Scientist: The target is a KTSC domain-containing protein from Chitinophaga: MPSSVIRTYHYDALHAVLRIVFVSGAVYDYEAVPESLYEEMKKTKSKGIFFNQYIKDRFKFSRRHDPHDHA

The starting minibinder is: SIERLFLRLFKEAEDEDDLQDIFMYMDMEIPARPDWGRKVMKAMEKEGVVEKMSEIKEKARKGEISYEEAKRQIAKILKKFFLKYLEEKLAAQ

A model of the two together, with the target as the first chain:
Amino acid sequence: MPSSVIRTYHYDALHAVLRIVFVSGAVYDYEAVPESLYEEMKKTKSKGIFFNQYIKDRFKFSRRHDPHDHA
Amino acid sequence: SIERLFLRLFKEAEDEDDLQDIFMYMDMEIPARPDWGRKVMKAMEKEGVVEKMSEIKEKARKGEISYEEAKRQIAKILKKFFLKYLEEKLAAQ
């Protein structure tokens, strides 16, 4: 729940893709994320801390949306 | 602008967990925005921030301070640096 920078997240179980949407509008798709890891993320209170520890540097990703200069 | 976004985030941060989230996201955007990222890193070096962080990390490695205390000290230095840096960049626009 609490994260000052993660707006929302979505998981595609069919393709094992975890999509992270930041408050900027930036979208990052993380590949090959096990569903069990996504389920752990849902349970934790500190989503940003979990993401930093277990996702950010451990899975290949694509940055899908370049935030515009409009904050 | 990316500067306006981060300034807002730092000003709205309520605790260290908020700051760590901001630092984590900034660390992702620095390589994604290479011209901006290079300017940020150069400014940090010029202001002695990189050297101060290295000193604190070494103290923690030697056991002179805890990992948690090093994290708190680094967060304080980075918040102070970025508040100043971002306000200056926006004022020059």
């Amino acid at each position: 729940m609490p994260s000052s920078v993660i707006r929302t997240y979505h998981y595609d179980a069919l393709h094992a893709v975890l999509r992270i949407v930041f408050v900027s509008g930036a979208v990052y798709d993380y590949e090959a994320v096990p569903e069990s890891l996504y389920e752990e993320m849902k349970k934790t209170k500190s989503k940003g801390i979990f993401f930093n520890q277990y996702i950010k540097d451990r899975f290949k990703f694509s940055r899908r949306h370049d935030p515009h200069d409009h904050a | 602008s990316i500067e306006r976004l981060f300034l807002r985030l730092f000003k709205e941060a309520e605790d260290e967990d908020d700051l760590q989230d901001i630092f984590m996201y900034m660390d992702m955007e620095i390589p994604a925005r290479p011209d901006w990222g290079r300017k940020v890193m150069k400014a940090m070096e010029k202001e002695g921030v990189v050297e101060k962080m290295s000193e604190i990390k070494e103290k923690a490695r030697k056991g002179e301070i805890s990992y948690e205390e090093a994290k708190r000290q680094i967060a304080k230095i980075l918040k102070k640096f970025f508040l100043k840096y971002l306000e200056e960049k926006l004022a020059a626009q």

Colleague: All structures and outcomes here come from computation, not experiment.

Scientist: What do you predict for complex formation with I2V+D27H in the binder?

Colleague: It is predicted to be disfavoured. In the starting design, I2 only grazes target D69, while D27 on helix 2 forms a salt bridge with target K56. Histidine gives up that negative charge, but the candidate has no reliable docked model to show which change matters.

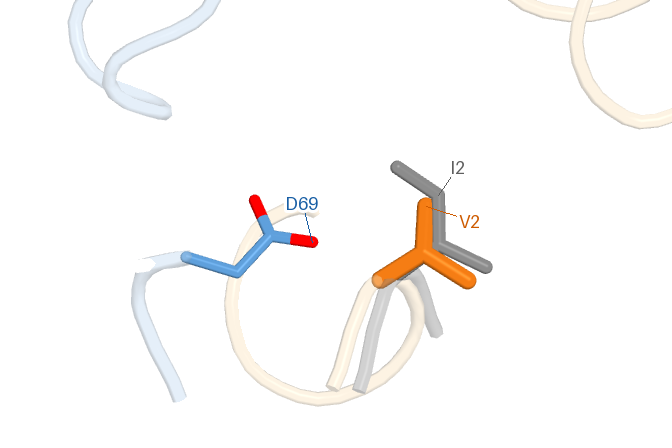
I2V near target D69, with the old side chain gray, the new one orange and the target residue blue. The close-ups each come from a single predicted structure, whose polar contacts are dashed; the text counts only contacts that most of the models share.

Scientist: Say we put K84R into the starting design. Gain, loss, or no real change in binding?

Colleague: No real change is predicted. On helix 5, neither lysine nor arginine keeps any contact with the target. The starting sequence remains the working design.

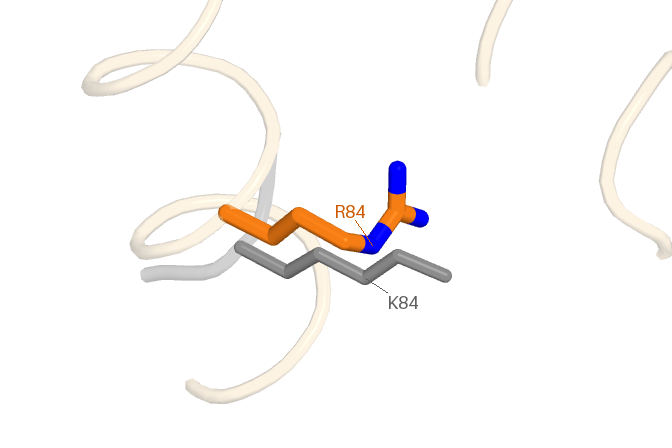
K84R, with no target residue close enough to draw.

Scientist: Does R8W+D27S disrupt association?

Colleague: Yes, it is predicted to. R8 on helix 1 merely brushes target A71, and serine cannot reproduce D27's salt bridge to target K56. Either the bulky tryptophan or the altered charges could be responsible, as the candidate's placement is uncertain.

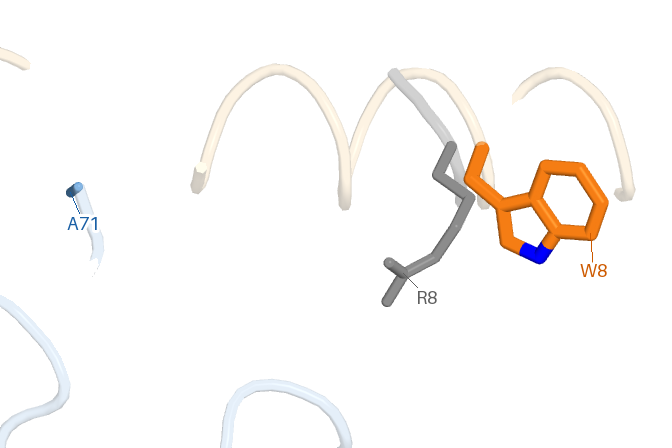
R8W beside target A71.

Scientist: Pick the word for binding with I2K+D18N: stronger or weaker?

Colleague: Weaker, by prediction. Binder position 2 trades a glancing contact with target D69 for one with H70. On helix 2, N18 still rests against target S4 but lacks D18's backbone hydrogen bond to it, which may contribute.

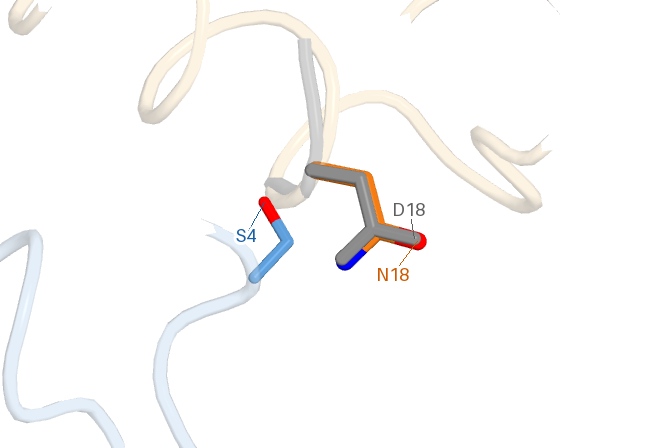
D18N beside target S4.

Scientist: True or false: Y25H+E29Q+R33Q and the working design bind about equally?

Colleague: False; predicted binding is far worse, with no dependable pose. Binder Y25 lies against target V5, F22 and S24, hydrogen-bonding to the serine. Binder E29 hydrogen-bonds to target Y28 and pairs with R63. Removing the binder's positive R33 from beside that arginine might ease repulsion, but any benefit seems outweighed by the smaller ring and lost acid.

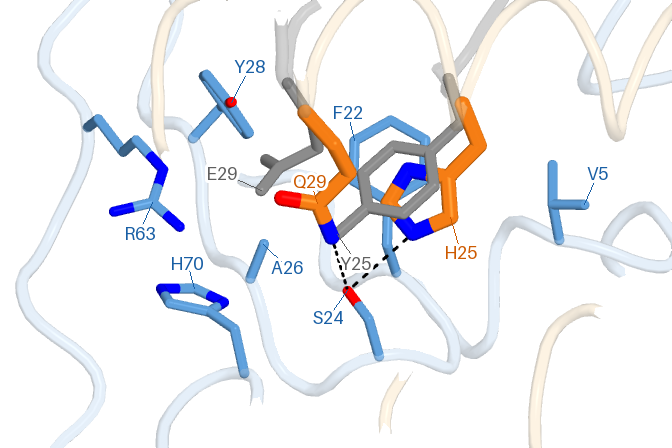
Y25H+E29Q among target V5, F22, S24, Y28 and R63.

Scientist: How should S1E+D21H+M28F affect complex formation?

Colleague: It is predicted to be strongly disfavoured. Binder S1 only skims target D69 and H70, but D21 hydrogen-bonds to target S3 and the S4 backbone, and M28 nestles among target F22, Y28, F51 and K56. Rigid rings may fit those two sites poorly, though no trustworthy complex emerges to confirm it.

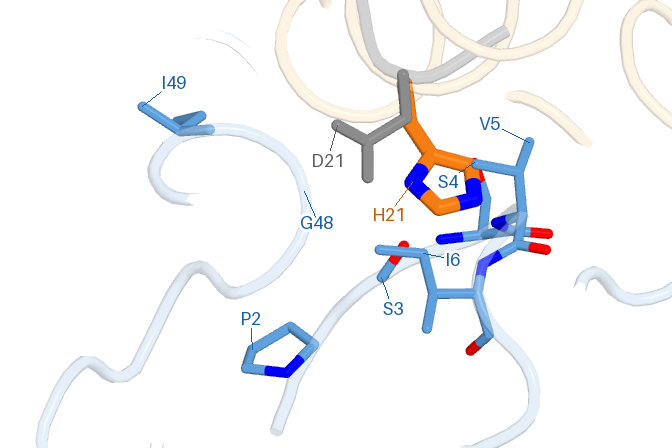
D21H laid onto the earlier design's pose, near target S3, S4, V5, G48 and I49.

Scientist: Suppose we introduce R4E+E14K+Y25L. Gain, loss, or no real change?

Colleague: A predicted gain, and this becomes the working design. Binder position 4 lets go of target A71, and loop position 14 has no lasting contact either way. L25 keeps the nonpolar contacts with target V5 and F22 but drops tyrosine's hydrogen bond to S24. Binder E29 now bonds to that serine instead of target Y28, L5 reaches target V23, and D18 slips away from target S4. Leucine seems sufficient for this patch, although the three changes share the credit.

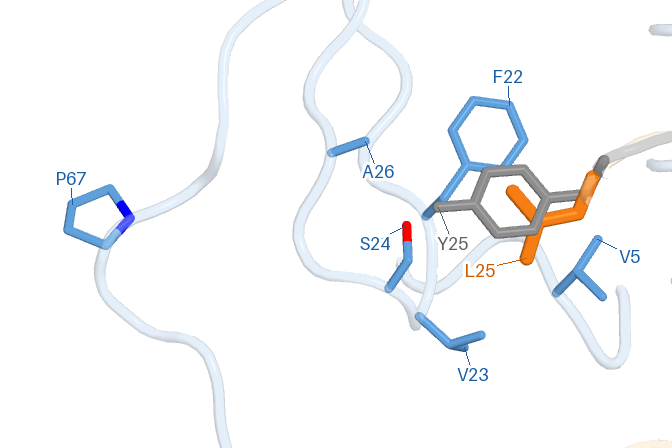
Y25L facing target V5, F22, V23 and S24.

Scientist: Does adding D21N+P31R disrupt association?

Colleague: No, association is predicted to improve, so both are carried forward. In the working design, D21 only leans on target V5. N21 also meets target G48 and hydrogen-bonds to the I49 backbone, where a neutral amide may suit better than an acid. Binder position 31 has no persistent contact, but replacing proline could steady helix 2. The gain comes despite D27 losing its salt bridge to target K56.

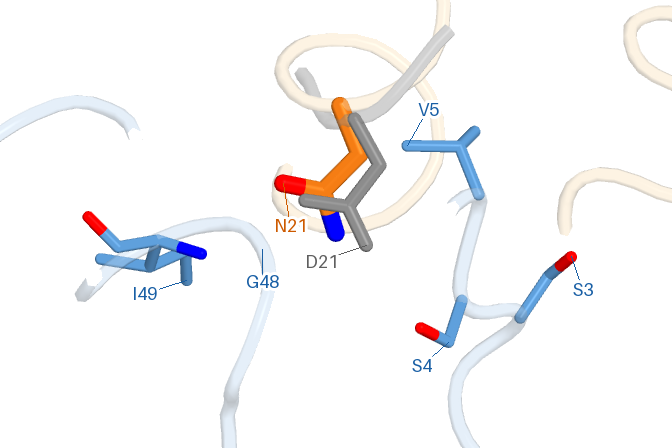
D21N near target V5, G48 and I49.

Scientist: Stronger or weaker with D17Q?

Colleague: Much weaker, the prediction says. Both side chains sit on helix 2 against target I49, so the contacts don't explain it. The lost negative charge is one possibility.

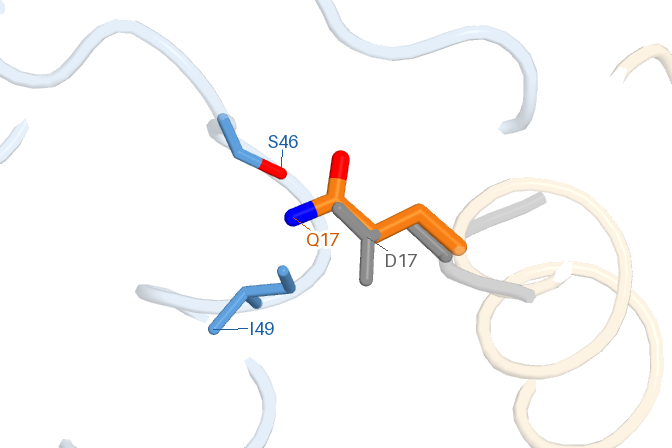
D17Q beside target S46 and I49.

Scientist: My claim is that K14E+N21D+R31G binds about as well as the working design. True or false?

Colleague: False; it is expected to bind worse. Binder positions 14 and 31 still hold no contact, though glycine could loosen the helix. D21 keeps target V5 but loses G48 and the I49 hydrogen bond, and binder D17 also leaves target I49. D27 regains its salt bridge to target K56 without rescuing the candidate.

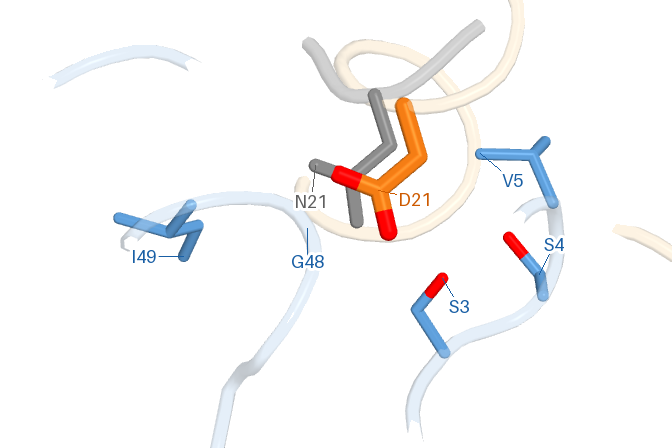
N21D near target V5, G48 and I49.

Scientist: Predict the effect of N21H on complex formation.

Colleague: It is computed to be strongly disfavoured. Histidine retains asparagine's contacts with target V5 and G48, and even the bond to the I49 backbone. However, binder D17 loses touch with target I49. The larger ring may nudge that end of the helix away, though this hardly explains so large a drop.

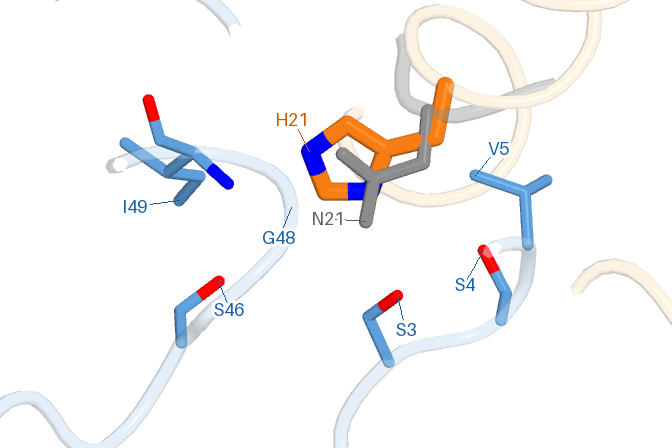
N21H among target V5, S46, G48 and I49.

Scientist: Say we build in L5M+M28D+A32F. Gain, loss, or neither?

Colleague: A large predicted loss, with no convincing docked arrangement. Binder L5 normally covers target V23 and S24, and A32 fits against target R63. M28D puts a charge where methionine meets the target's aromatic F22, Y28 and F51. Burying an acid there is probably costly, but the other changes could also hurt.

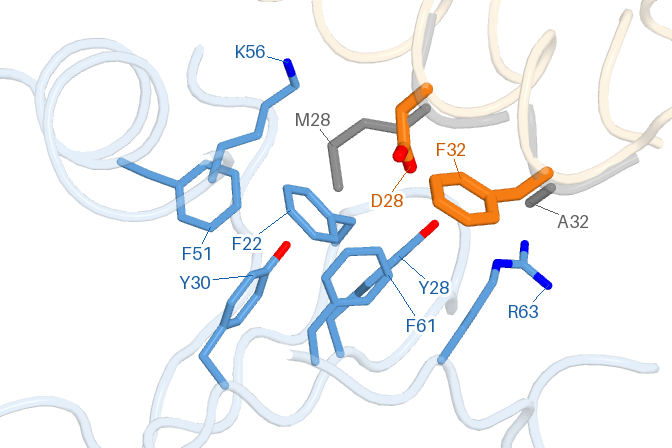
M28D+A32F laid onto the earlier design's pose, near target F22, Y28, F51, K56 and R63.

Scientist: Would E29S+A32S disrupt association?

Colleague: Yes, severely in the prediction, which finds no settled pose. Serine is short and uncharged, so it cannot replace E29's salt bridge to target R63 and may not reach target S24. A32S also adds a hydroxyl where alanine abuts that arginine. The two effects can't be separated.

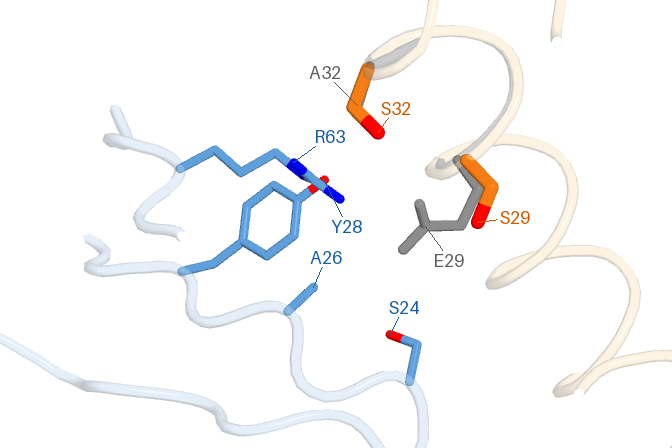
E29S+A32S laid onto the earlier design's pose, near target S24, Y28 and R63.

Scientist: Which word fits D18N+E29D, stronger or weaker?

Colleague: Weaker, by a wide predicted margin. Binder D18 now only brushes target P2 and S3, which casts suspicion on E29D. Aspartate keeps the charge but may be too short to span target S24 and R63. Without a reliable pose, that remains an inference.

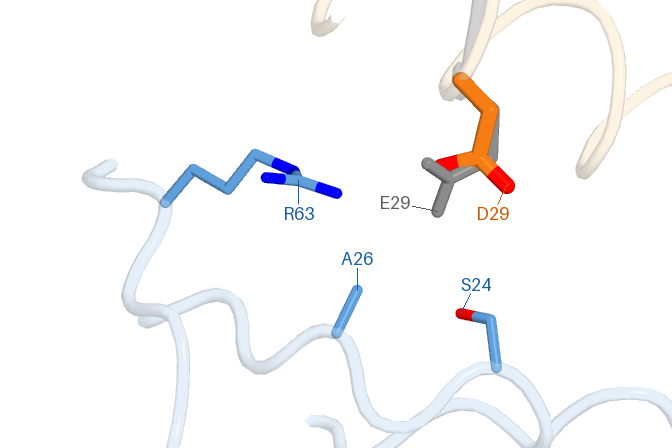
E29D laid onto the earlier design's pose, near target S24, A26 and R63.

Scientist: True or false: L5P+N21Y+E29R roughly matches the working design?

Colleague: False; modelled binding is far worse and the docking is unresolved. Proline may distort helix 1 where L5 meets target V23 and S24. Tyrosine may crowd N21's site by target V5 and G48, and E29R turns attraction to target R63 into likely repulsion.

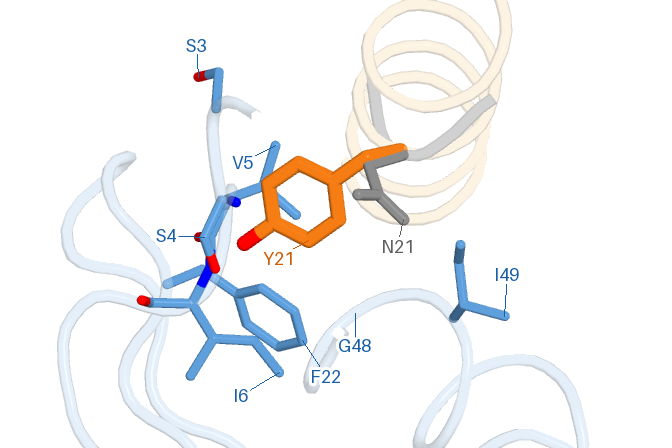
N21Y laid onto the earlier design's pose, near target V5, F22, G48 and I49.

Scientist: What is the forecast for complex formation with M24F+A32K?

Colleague: It is predicted to be heavily disfavoured. On helix 2, M24 lies along target F51, N52 and K56, where a stiff ring may not fit. Lysine at binder position 32 would replace a small neighbour of target R63 with a long, like-charged one. The new contacts can't be placed with confidence.

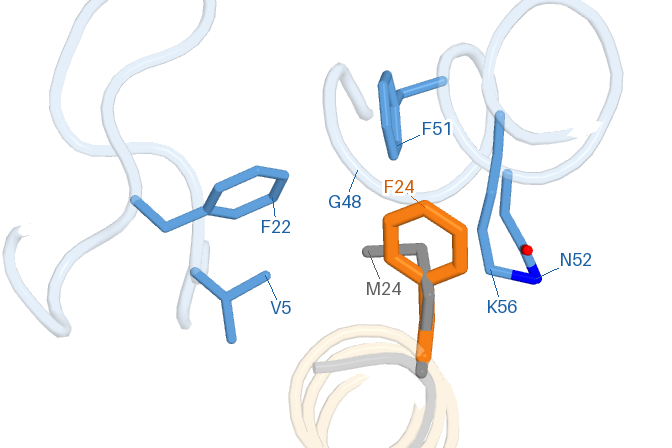
M24F laid onto the earlier design's pose, near target F51, N52 and K56.

Scientist: And M24F alone: gain, loss, or no real change?

Colleague: A large loss is predicted. F24 still touches target F51 and K56 but loses N52, and binder M28 is parted from both target F51 and K56. The ring apparently disturbs a surface that two flexible methionines can share.

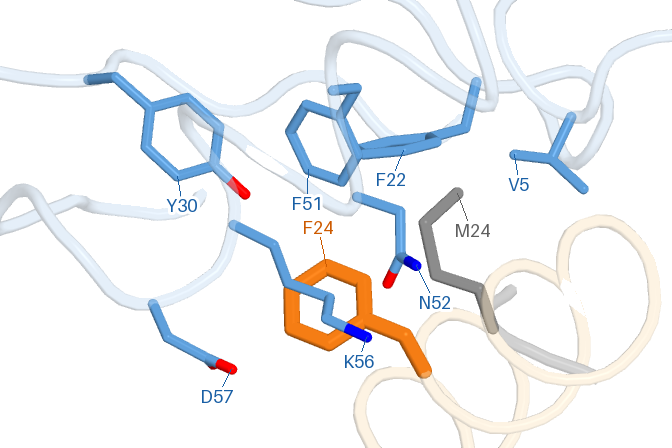
M24F among target F22, F51, N52 and K56.

Scientist: Does D17E disrupt association?

Colleague: No, it is predicted to promote it, and the change is kept. E17 stays against target I49 and adds a hydrogen bond to target S46. Glutamine is similar in length yet fares much worse, suggesting that the extra reach helps when the charge is retained.

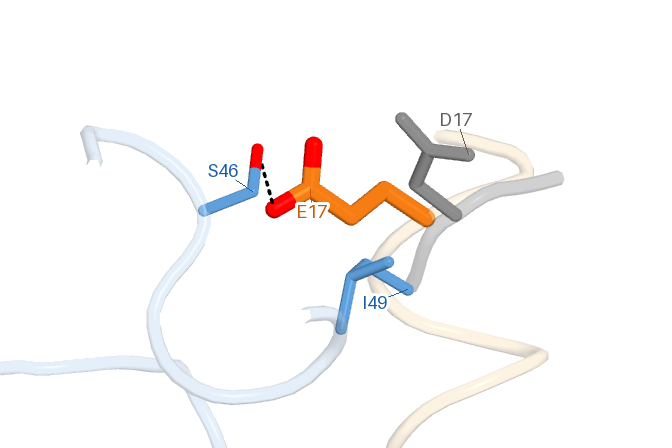
D17E beside target S46 and I49.

Scientist: Which design is best overall?

Colleague: The one carrying R4E+E14K+D17E+D21N+Y25L+P31R, which has a confidently modelled interface and is predicted to bind far better than the start: SIEELFLRLFKEAKDEEDLQNIFMLMDMEIRARPDWGRKVMKAMEKEGVVEKMSEIKEKARKGEISYEEAKRQIAKILKKFFLKYLEEKLAAQ

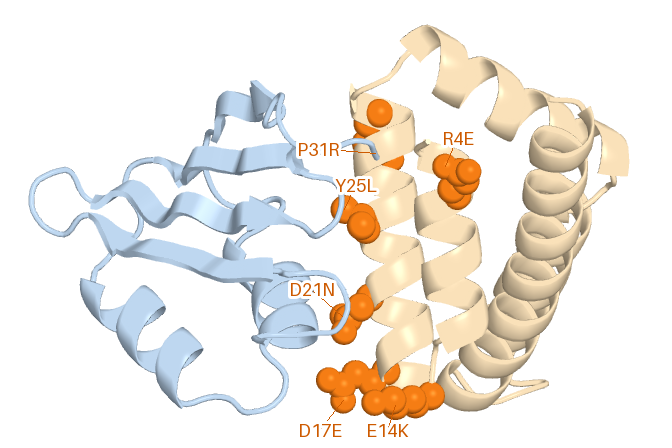
The final complex, with the target pale blue, the binder pale orange and side chains that differ from the start as orange spheres.

Scientist: So what does this target want from a binder?

Colleague: The predictions favour an interface carried by helix 2, with a nonpolar, nonaromatic centre. Binder M24 lies on target F51, N52 and K56, L25 on target V5 and F22, and M28 among the target's aromatic rings. From helix 1, L5 and L9 cover target V23.

Around that centre, they favour polar side chains of particular lengths: E17 reaching target S46, a compact N21 beside target V5 and G48, and E29 linking target S24 and R63, with a small binder A32 nearby. N21's hydrogen bond to target I49 is absent from the final model, while D27's salt bridge to target K56 returns, so neither looks essential.

The clearest things to avoid in these predictions are glutamine at binder position 17, histidine at 21 and phenylalanine at 24. Combined changes also argue, less directly, against an acid or ring at 28, a shortened, neutral or positive residue at 29, and bulk at 32.